Designing a minibinder for a DUF4139 domain-containing protein

The surface this binder covers spans leucine-rich helices, short strands bearing a tyrosine, and neighbouring loops, with charged side chains scattered among them. It belongs to the target, a DUF4139 domain-containing protein from a marine sediment metagenome.

Target sequence: MLLNVKQRLLLLNILPGESNYITLKVIREQQERLSFSEEELKRLKVKREGDRYIWDETIDVPVDIEIGESARGVIKLAFRELDQQGQLKVEFLPLYEHFMEGEDWPPSEDTADEEKPTPIHPD

Starting binder, 65 residues in three helices: SSSEEELKERLELQARLHIAFVGEKDPEVGREFARLMEEAEGSAEAYRRVLRAAQRAFRELLRRN

Folding the sequences together gives this model.
Amino acid sequence: MLLNVKQRLLLLNILPGESNYITLKVIREQQERLSFSEEELKRLKVKREGDRYIWDETIDVPVDIEIGESARGVIKLAFRELDQQGQLKVEFLPLYEHFMEGEDWPPSEDTADEEKPTPIHPD
Amino acid sequence: SSSEEELKERLELQARLHIAFVGEKDPEVGREFARLMEEAEGSAEAYRRVLRAAQRAFRELLRRN
Repeated sequence: MLLNVKQRLLLLNILPGESNYITLKVIREQQERLSFSEEELKRLKVKREGDRYIWDETIDVPVDIEIGESARGVIKLAFRELDQQGQLKVEFLPLYEHFMEGEDWPPSEDTADEEKPTPIHPD
Repeated sequence: SSSEEELKERLELQARLHIAFVGEKDPEVGREFARLMEEAEGSAEAYRRVLRAAQRAFRELLRRN
């Protein structure tokens, strides 16, 4: 999935910090993929200017980040919670629409394979 | 060691980036965290704590309507 710096930061900030063990492992692995390398961090020129930190927004090259299938589920739940609480921001909409509406990002010429899970009707 | 120093530097830079991001949303909060970074010298753990606090502050800003 092609993500710019602000989109990587948004996803890093919405991933939950508390969950069960299995889900926390999924979150940790996805956070590592979203996290910035030392080279990327140096290239962004994050510096102190006066009493604030800033970074060079002209150096915002999109990077292809793999979003794991399990992590995709965690992100969907986080966005659902934000939406239910009325906390969804306009800047989240491109990511929200990608994850919640099930569209590819960016649009792909490949048709996704359909796998039909067997429904279980608990008694 | 060299790997410990690399971890510390990376966490420092990550914390600075997240503080810059939060500061775009709320400059006052950004200034507060920049001050905390000045005080958080010397360890990877100190920078990790500031990084986690900045991420939490972002989520709290989402609750302010």

All structures and changes in binding here are computed predictions, unconfirmed by measurement. Each design mutates the template, the best binder so far, beginning with the starting sequence.

1. Problem: Binder Pro27 and Arg31 touch target Arg52, Arg31 also forms a salt bridge with target Asp51, and binder Asn65 grazes target Gly86 and Lys89. What follows from Pro27 to Trp, Arg31 to His and Asn65 to Asp? Solution: Predicted binding is much weaker. Asp65 pairs with target Lys89, but His31 loses the Asp51 bridge, one possible cause among the combined changes.

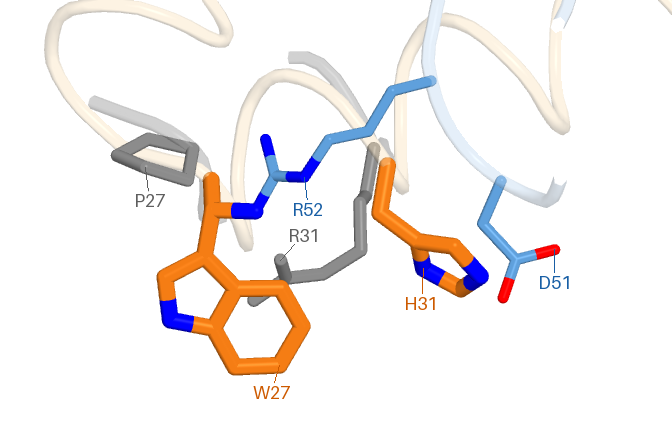
Arg31 to His and Pro27 to Trp beside target Asp51 and Arg52, with old side chains gray, new ones orange and target residues blue. In every panel, a dashed line is a polar contact in that particular model; the discussion ignores those that don't recur across predictions.

2. Problem: Binder His18 rests against target Leu9 and Leu12. How does His18 to Val fare? Solution: It scores below the template. Val18 makes no lasting contact, perhaps because its short, branched side chain cannot reach the leucines.

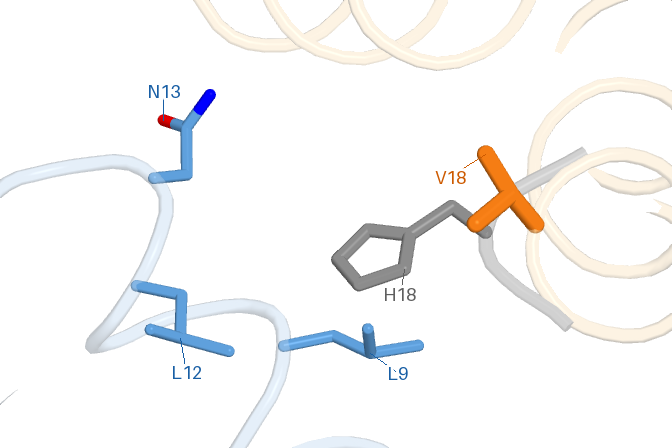
His18 to Val beside target Leu9, Leu12 and Asn13.

3. Problem: Binder Arg16 lies against target Val46 and Tyr53. What does Arg16 to Met do? Solution: The modelled interaction gets stronger, and this becomes the template. Met16 keeps both partners and adds target Lys47. A flexible, uncharged chain probably suits this nonpolar patch and avoids placing a positive charge near the lysine.

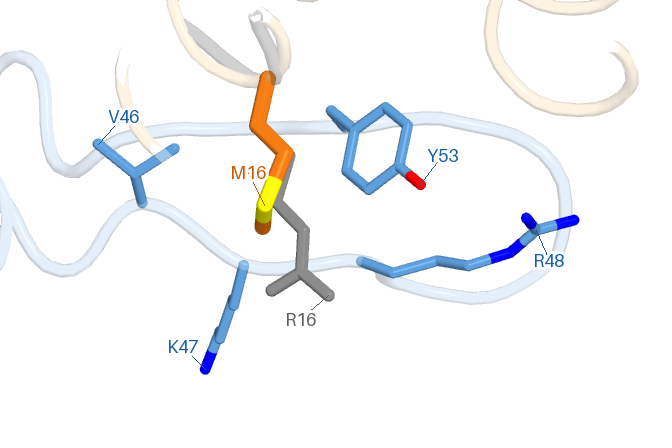
Arg16 to Met beside target Val46, Lys47, Arg48 and Tyr53.

4. Problem: Binder His18 still touches target Leu9 and Leu12. What about His18 to Ile? Solution: This is predicted to be strongly deleterious. Ile18 only brushes Leu9. Like valine, it branches next to the backbone, suggesting that shape matters more here than hydrophobicity.

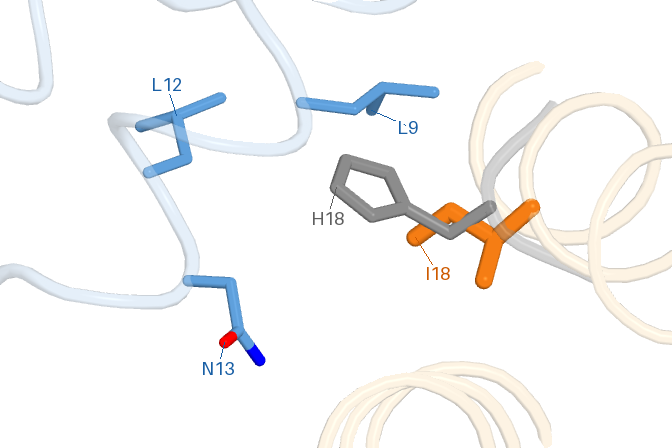
His18 to Ile beside target Leu9, Leu12 and Asn13.

5. Problem: Binder Ile19 touches target Tyr53, binder Leu51 has no consistent partner, and binder Gln55 skims target Leu12 and Asn13. What comes of Ile19 to Val, Leu51 to Met and Gln55 to Ala? Solution: The design scores above the template, and all three mutations carry forward. Val19 keeps Tyr53, Ala55 settles against Asn13, and Met51 stays out of contact. Smaller side chains may allow a closer fit, though no mutation is tested alone.

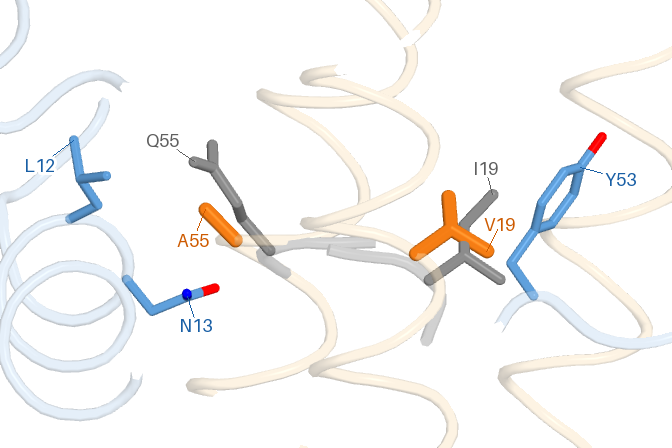
Gln55 to Ala and Ile19 to Val with target Leu12, Asn13 and Tyr53.

6. Problem: Binder Ala20 nestles against target Tyr53, Ile54 and Trp55. Binder Met37 also touches Tyr53, while binder Glu32 lacks a regular partner. How do Ala20 to Gly, Glu32 to Arg and Met37 to Val fare? Solution: Together they are expected to hurt. Val37 keeps Tyr53, Arg32 finds no partner, and Gly20 hardly reaches the target. Losing alanine's methyl group and helix preference is a plausible but unproven cause.

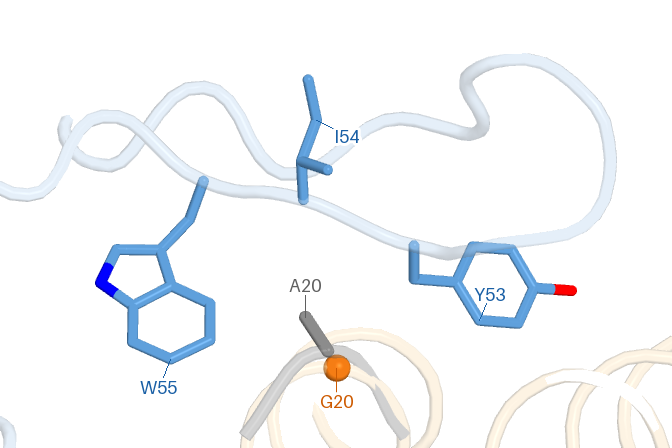
Ala20 to Gly beside target Tyr53, Ile54 and Trp55.

7. Problem: Binder Ala34 touches target Tyr53. What does Ala34 to Met change? Solution: It is predicted to be neutral, so the template stays. Met34 adds target Arg48, Asp51 and Arg52, but packing lost at binder Ala20, Pro27 and Glu38 may offset this.

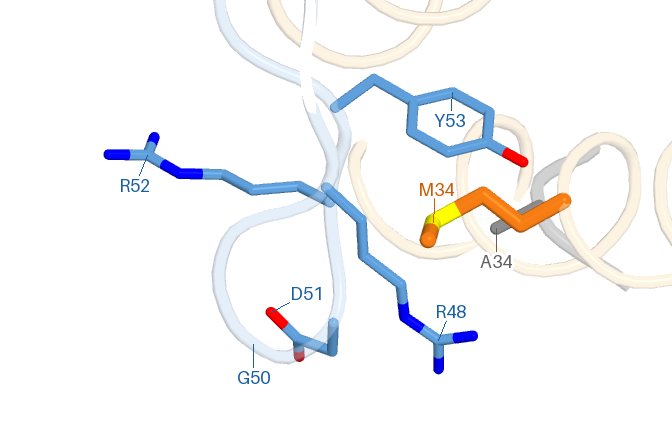
Ala34 to Met among target Arg48, Asp51, Arg52 and Tyr53.

8. Problem: Binder Pro27 meets target Arg52, and binder Arg31 meets target Asp51, which binder Gly30 grazes. What happens with Pro27 to Lys, Gly30 to His and Arg31 to His? Solution: The modelled interaction gets much weaker. His30 reaches Arg52 and hydrogen-bonds to the backbone of target Tyr53, but Lys27 disengages and His31 nearly does. Added bulk may displace the helix, though the individual effects are unknown.

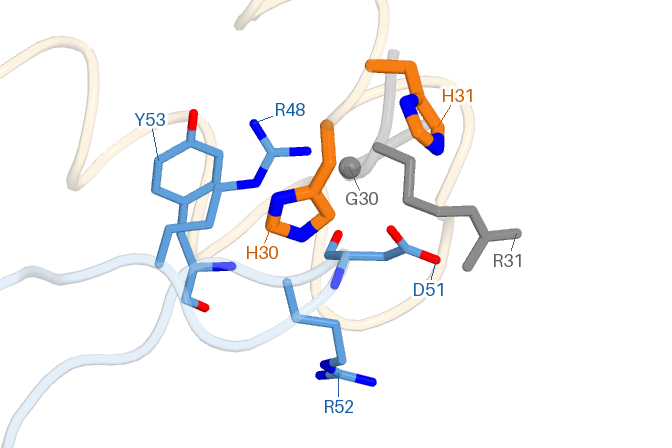
Gly30 to His and Arg31 to His near target Arg48, Asp51, Arg52 and Tyr53.

9. Problem: Binder Met37 touches target Tyr53, binder Glu38 pairs with target Arg48, and binder Phe58 contacts target Asn13 and Phe92. What about Met37 to Val, Glu38 to Asp and Phe58 to Tyr? Solution: Predicted binding is about the same, and none is kept. Val37 retains Tyr53, and Asp38 hydrogen-bonds to it while preserving the salt bridge. Tyr58 loses Phe92. These conservative swaps seem to preserve enough of the interface.

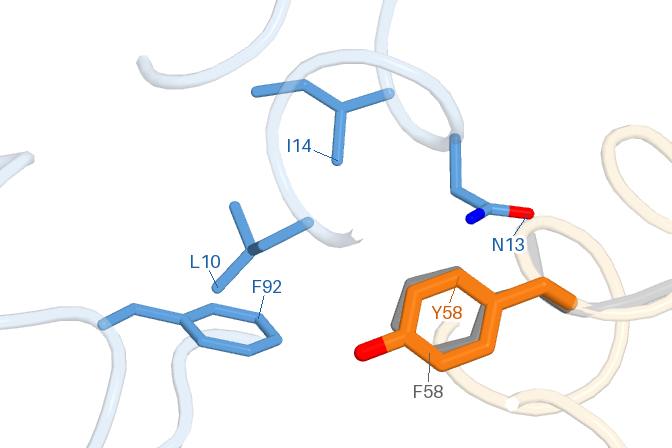
Phe58 to Tyr beside target Leu10, Asn13, Ile14 and Phe92.

10. Problem: Binder Glu6 brushes target Glu38, binder Arg31 touches target Asp51, and binder Arg59 hydrogen-bonds to the backbone of target Ile14. What follows from Glu6 to Leu, Arg31 to Glu and Arg59 to Tyr? Solution: The design scores far below the template. It cannot be placed reliably on the target, so its contacts are unknown. Repulsion between Glu31 and Asp51 is only a guess.

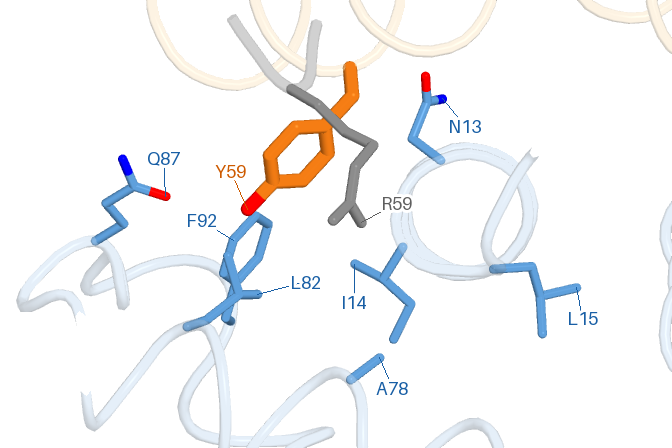
Arg59 to Tyr with target Asn13, Ile14, Leu15, Leu82 and Phe92.

11. Problem: Binder Phe58 lies against target Asn13 and Phe92. What does Phe58 to Tyr do alone? Solution: It scores about level with the template and is not adopted. Tyr58 keeps only Asn13, and the hydroxyl apparently brings no net gain.

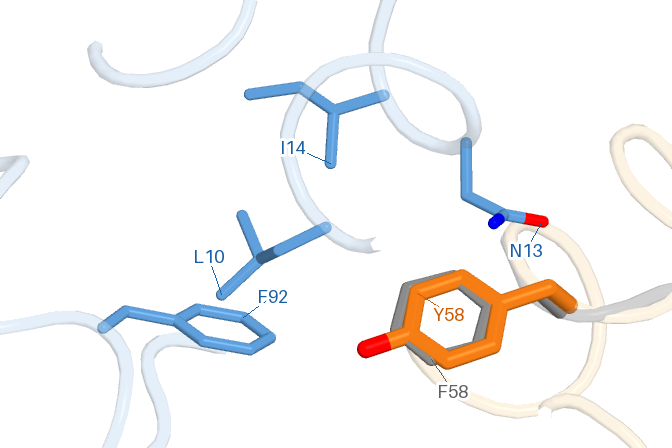
Phe58 to Tyr near target Leu10, Asn13, Ile14 and Phe92.

12. Problem: Binder Glu9 forms a salt bridge with target Lys42 but sits near the like-charged target Glu38. How does Glu9 to Arg fare? Solution: The reversal is expected to hurt greatly. Arg9 finds no stable partner, suggesting that the lysine's attraction outweighs the glutamate's repulsion in the template.

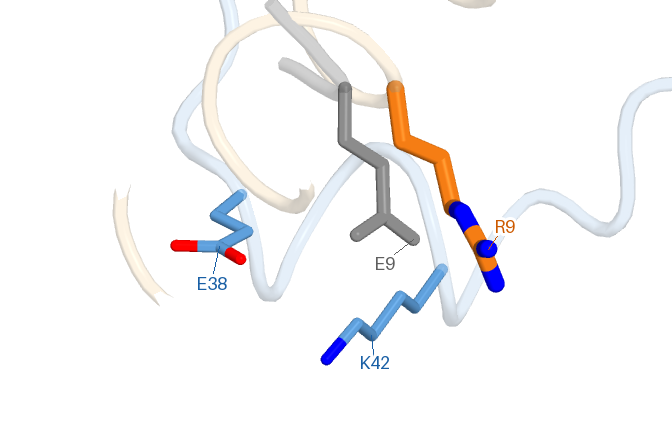
Glu9 to Arg beside target Glu38 and Lys42.

13. Problem: Binder Lys25 forms a salt bridge with target Glu91. What happens with Lys25 to Gln? Solution: The modelled interaction hardly changes, and the template stands. Gln25 hydrogen-bonds to target Lys89, which may compensate for the lost bridge.

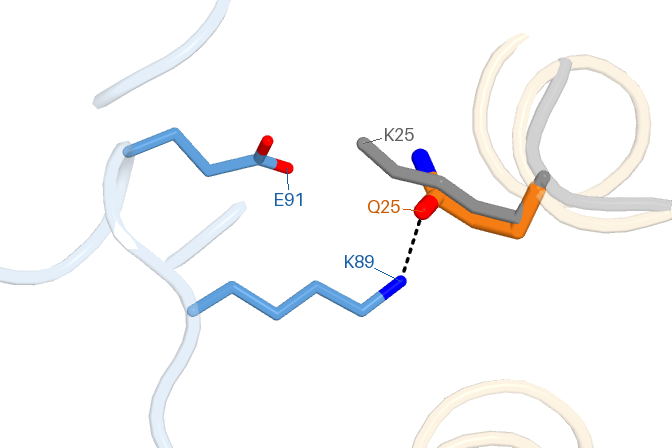
Lys25 to Gln beside target Lys89 and Glu91.

14. Problem: Binder Arg10 hydrogen-bonds to the backbone of target Phe36 and leans on target Glu38. What does Arg10 to Asn do? Solution: Predicted binding is weaker. Asn10 only skims those residues and target Leu41, and is probably too short to make the hydrogen bond.

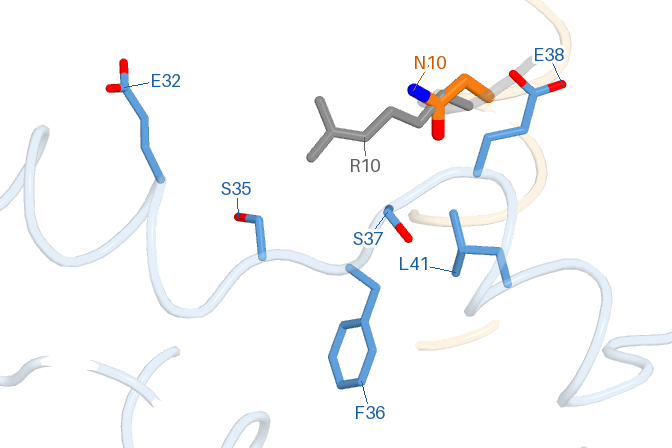
Arg10 to Asn near target Phe36, Ser37, Glu38 and Leu41.

15. Problem: Binder Ala20 touches target Tyr53, Ile54 and Trp55. What comes of Ala20 to Trp? Solution: It is predicted to be highly deleterious. No trustworthy arrangement of the complex emerges, perhaps because the indole cannot fit where a methyl group sits.

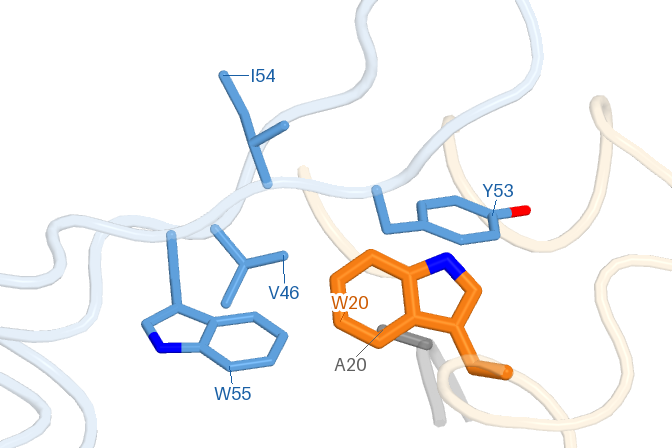
Ala20 to Trp with target Val46, Tyr53, Ile54 and Trp55.

16. Problem: Binder Leu62 rests on target Lys89 and Phe92. How does Leu62 to Phe compare? Solution: It scores below the template. Phe62 keeps both partners, so the contacts do not explain the result.

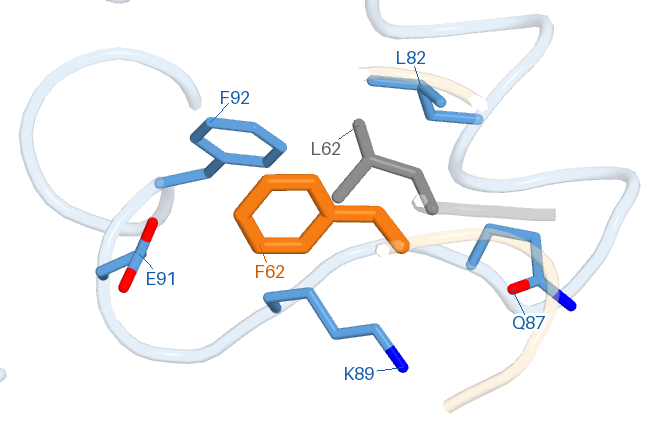
Leu62 to Phe among target Leu82, Gln87, Lys89, Glu91 and Phe92.

17. Problem: Binder Val19 touches target Tyr53. What about Val19 to His? Solution: Predicted binding is far weaker. His19 keeps Tyr53 and adds target Arg52, so the contacts offer no clear cause. A polar ring may be poorly suited to a spot that accepts valine or isoleucine.

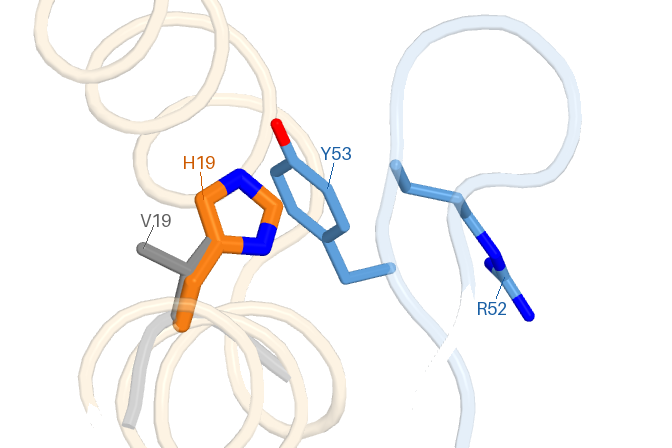
Val19 to His beside target Arg52 and Tyr53.

The best overall is design 5, which carries Arg16 to Met, Ile19 to Val, Leu51 to Met and Gln55 to Ala. It scores far above the starting binder, and its interface is predicted with confidence.

Final sequence: SSSEEELKERLELQAMLHVAFVGEKDPEVGREFARLMEEAEGSAEAYRRVMRAAARAFRELLRRN

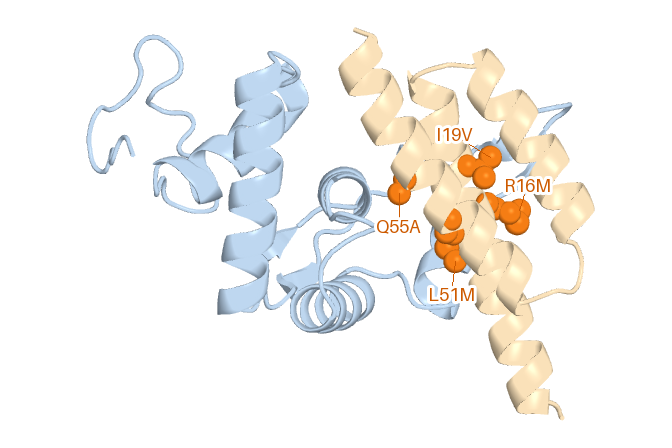
The final complex, with the target pale blue, the binder pale orange and side chains that differ from the start as orange spheres.

The predictions favor a largely nonpolar centre on the binder's first helix. Binder Leu13, Leu17 and Phe21, never mutated here, cover a patch that includes target Leu9, Leu41 and Trp55. Around target Tyr53, the preferred binder residues are methionine at 16, an aliphatic side chain at 19 and alanine at 20. Histidine suits position 18, while the polar edge favors glutamate at 9 for target Lys42 and arginine's reach at 10 for the backbone of target Phe36.

On the other helices, the predictions favor keeping binder Leu62 and, more tentatively, Pro27 and Arg31, which change only alongside other mutations. Binder positions 25, 34, 37, 38 and 58 tolerate some substitution without predicted gain. The changes to avoid are a positive charge at 9, a short side chain at 10, branching next to the backbone at 18, histidine at 19, bulk or possibly glycine at 20, and phenylalanine at 62.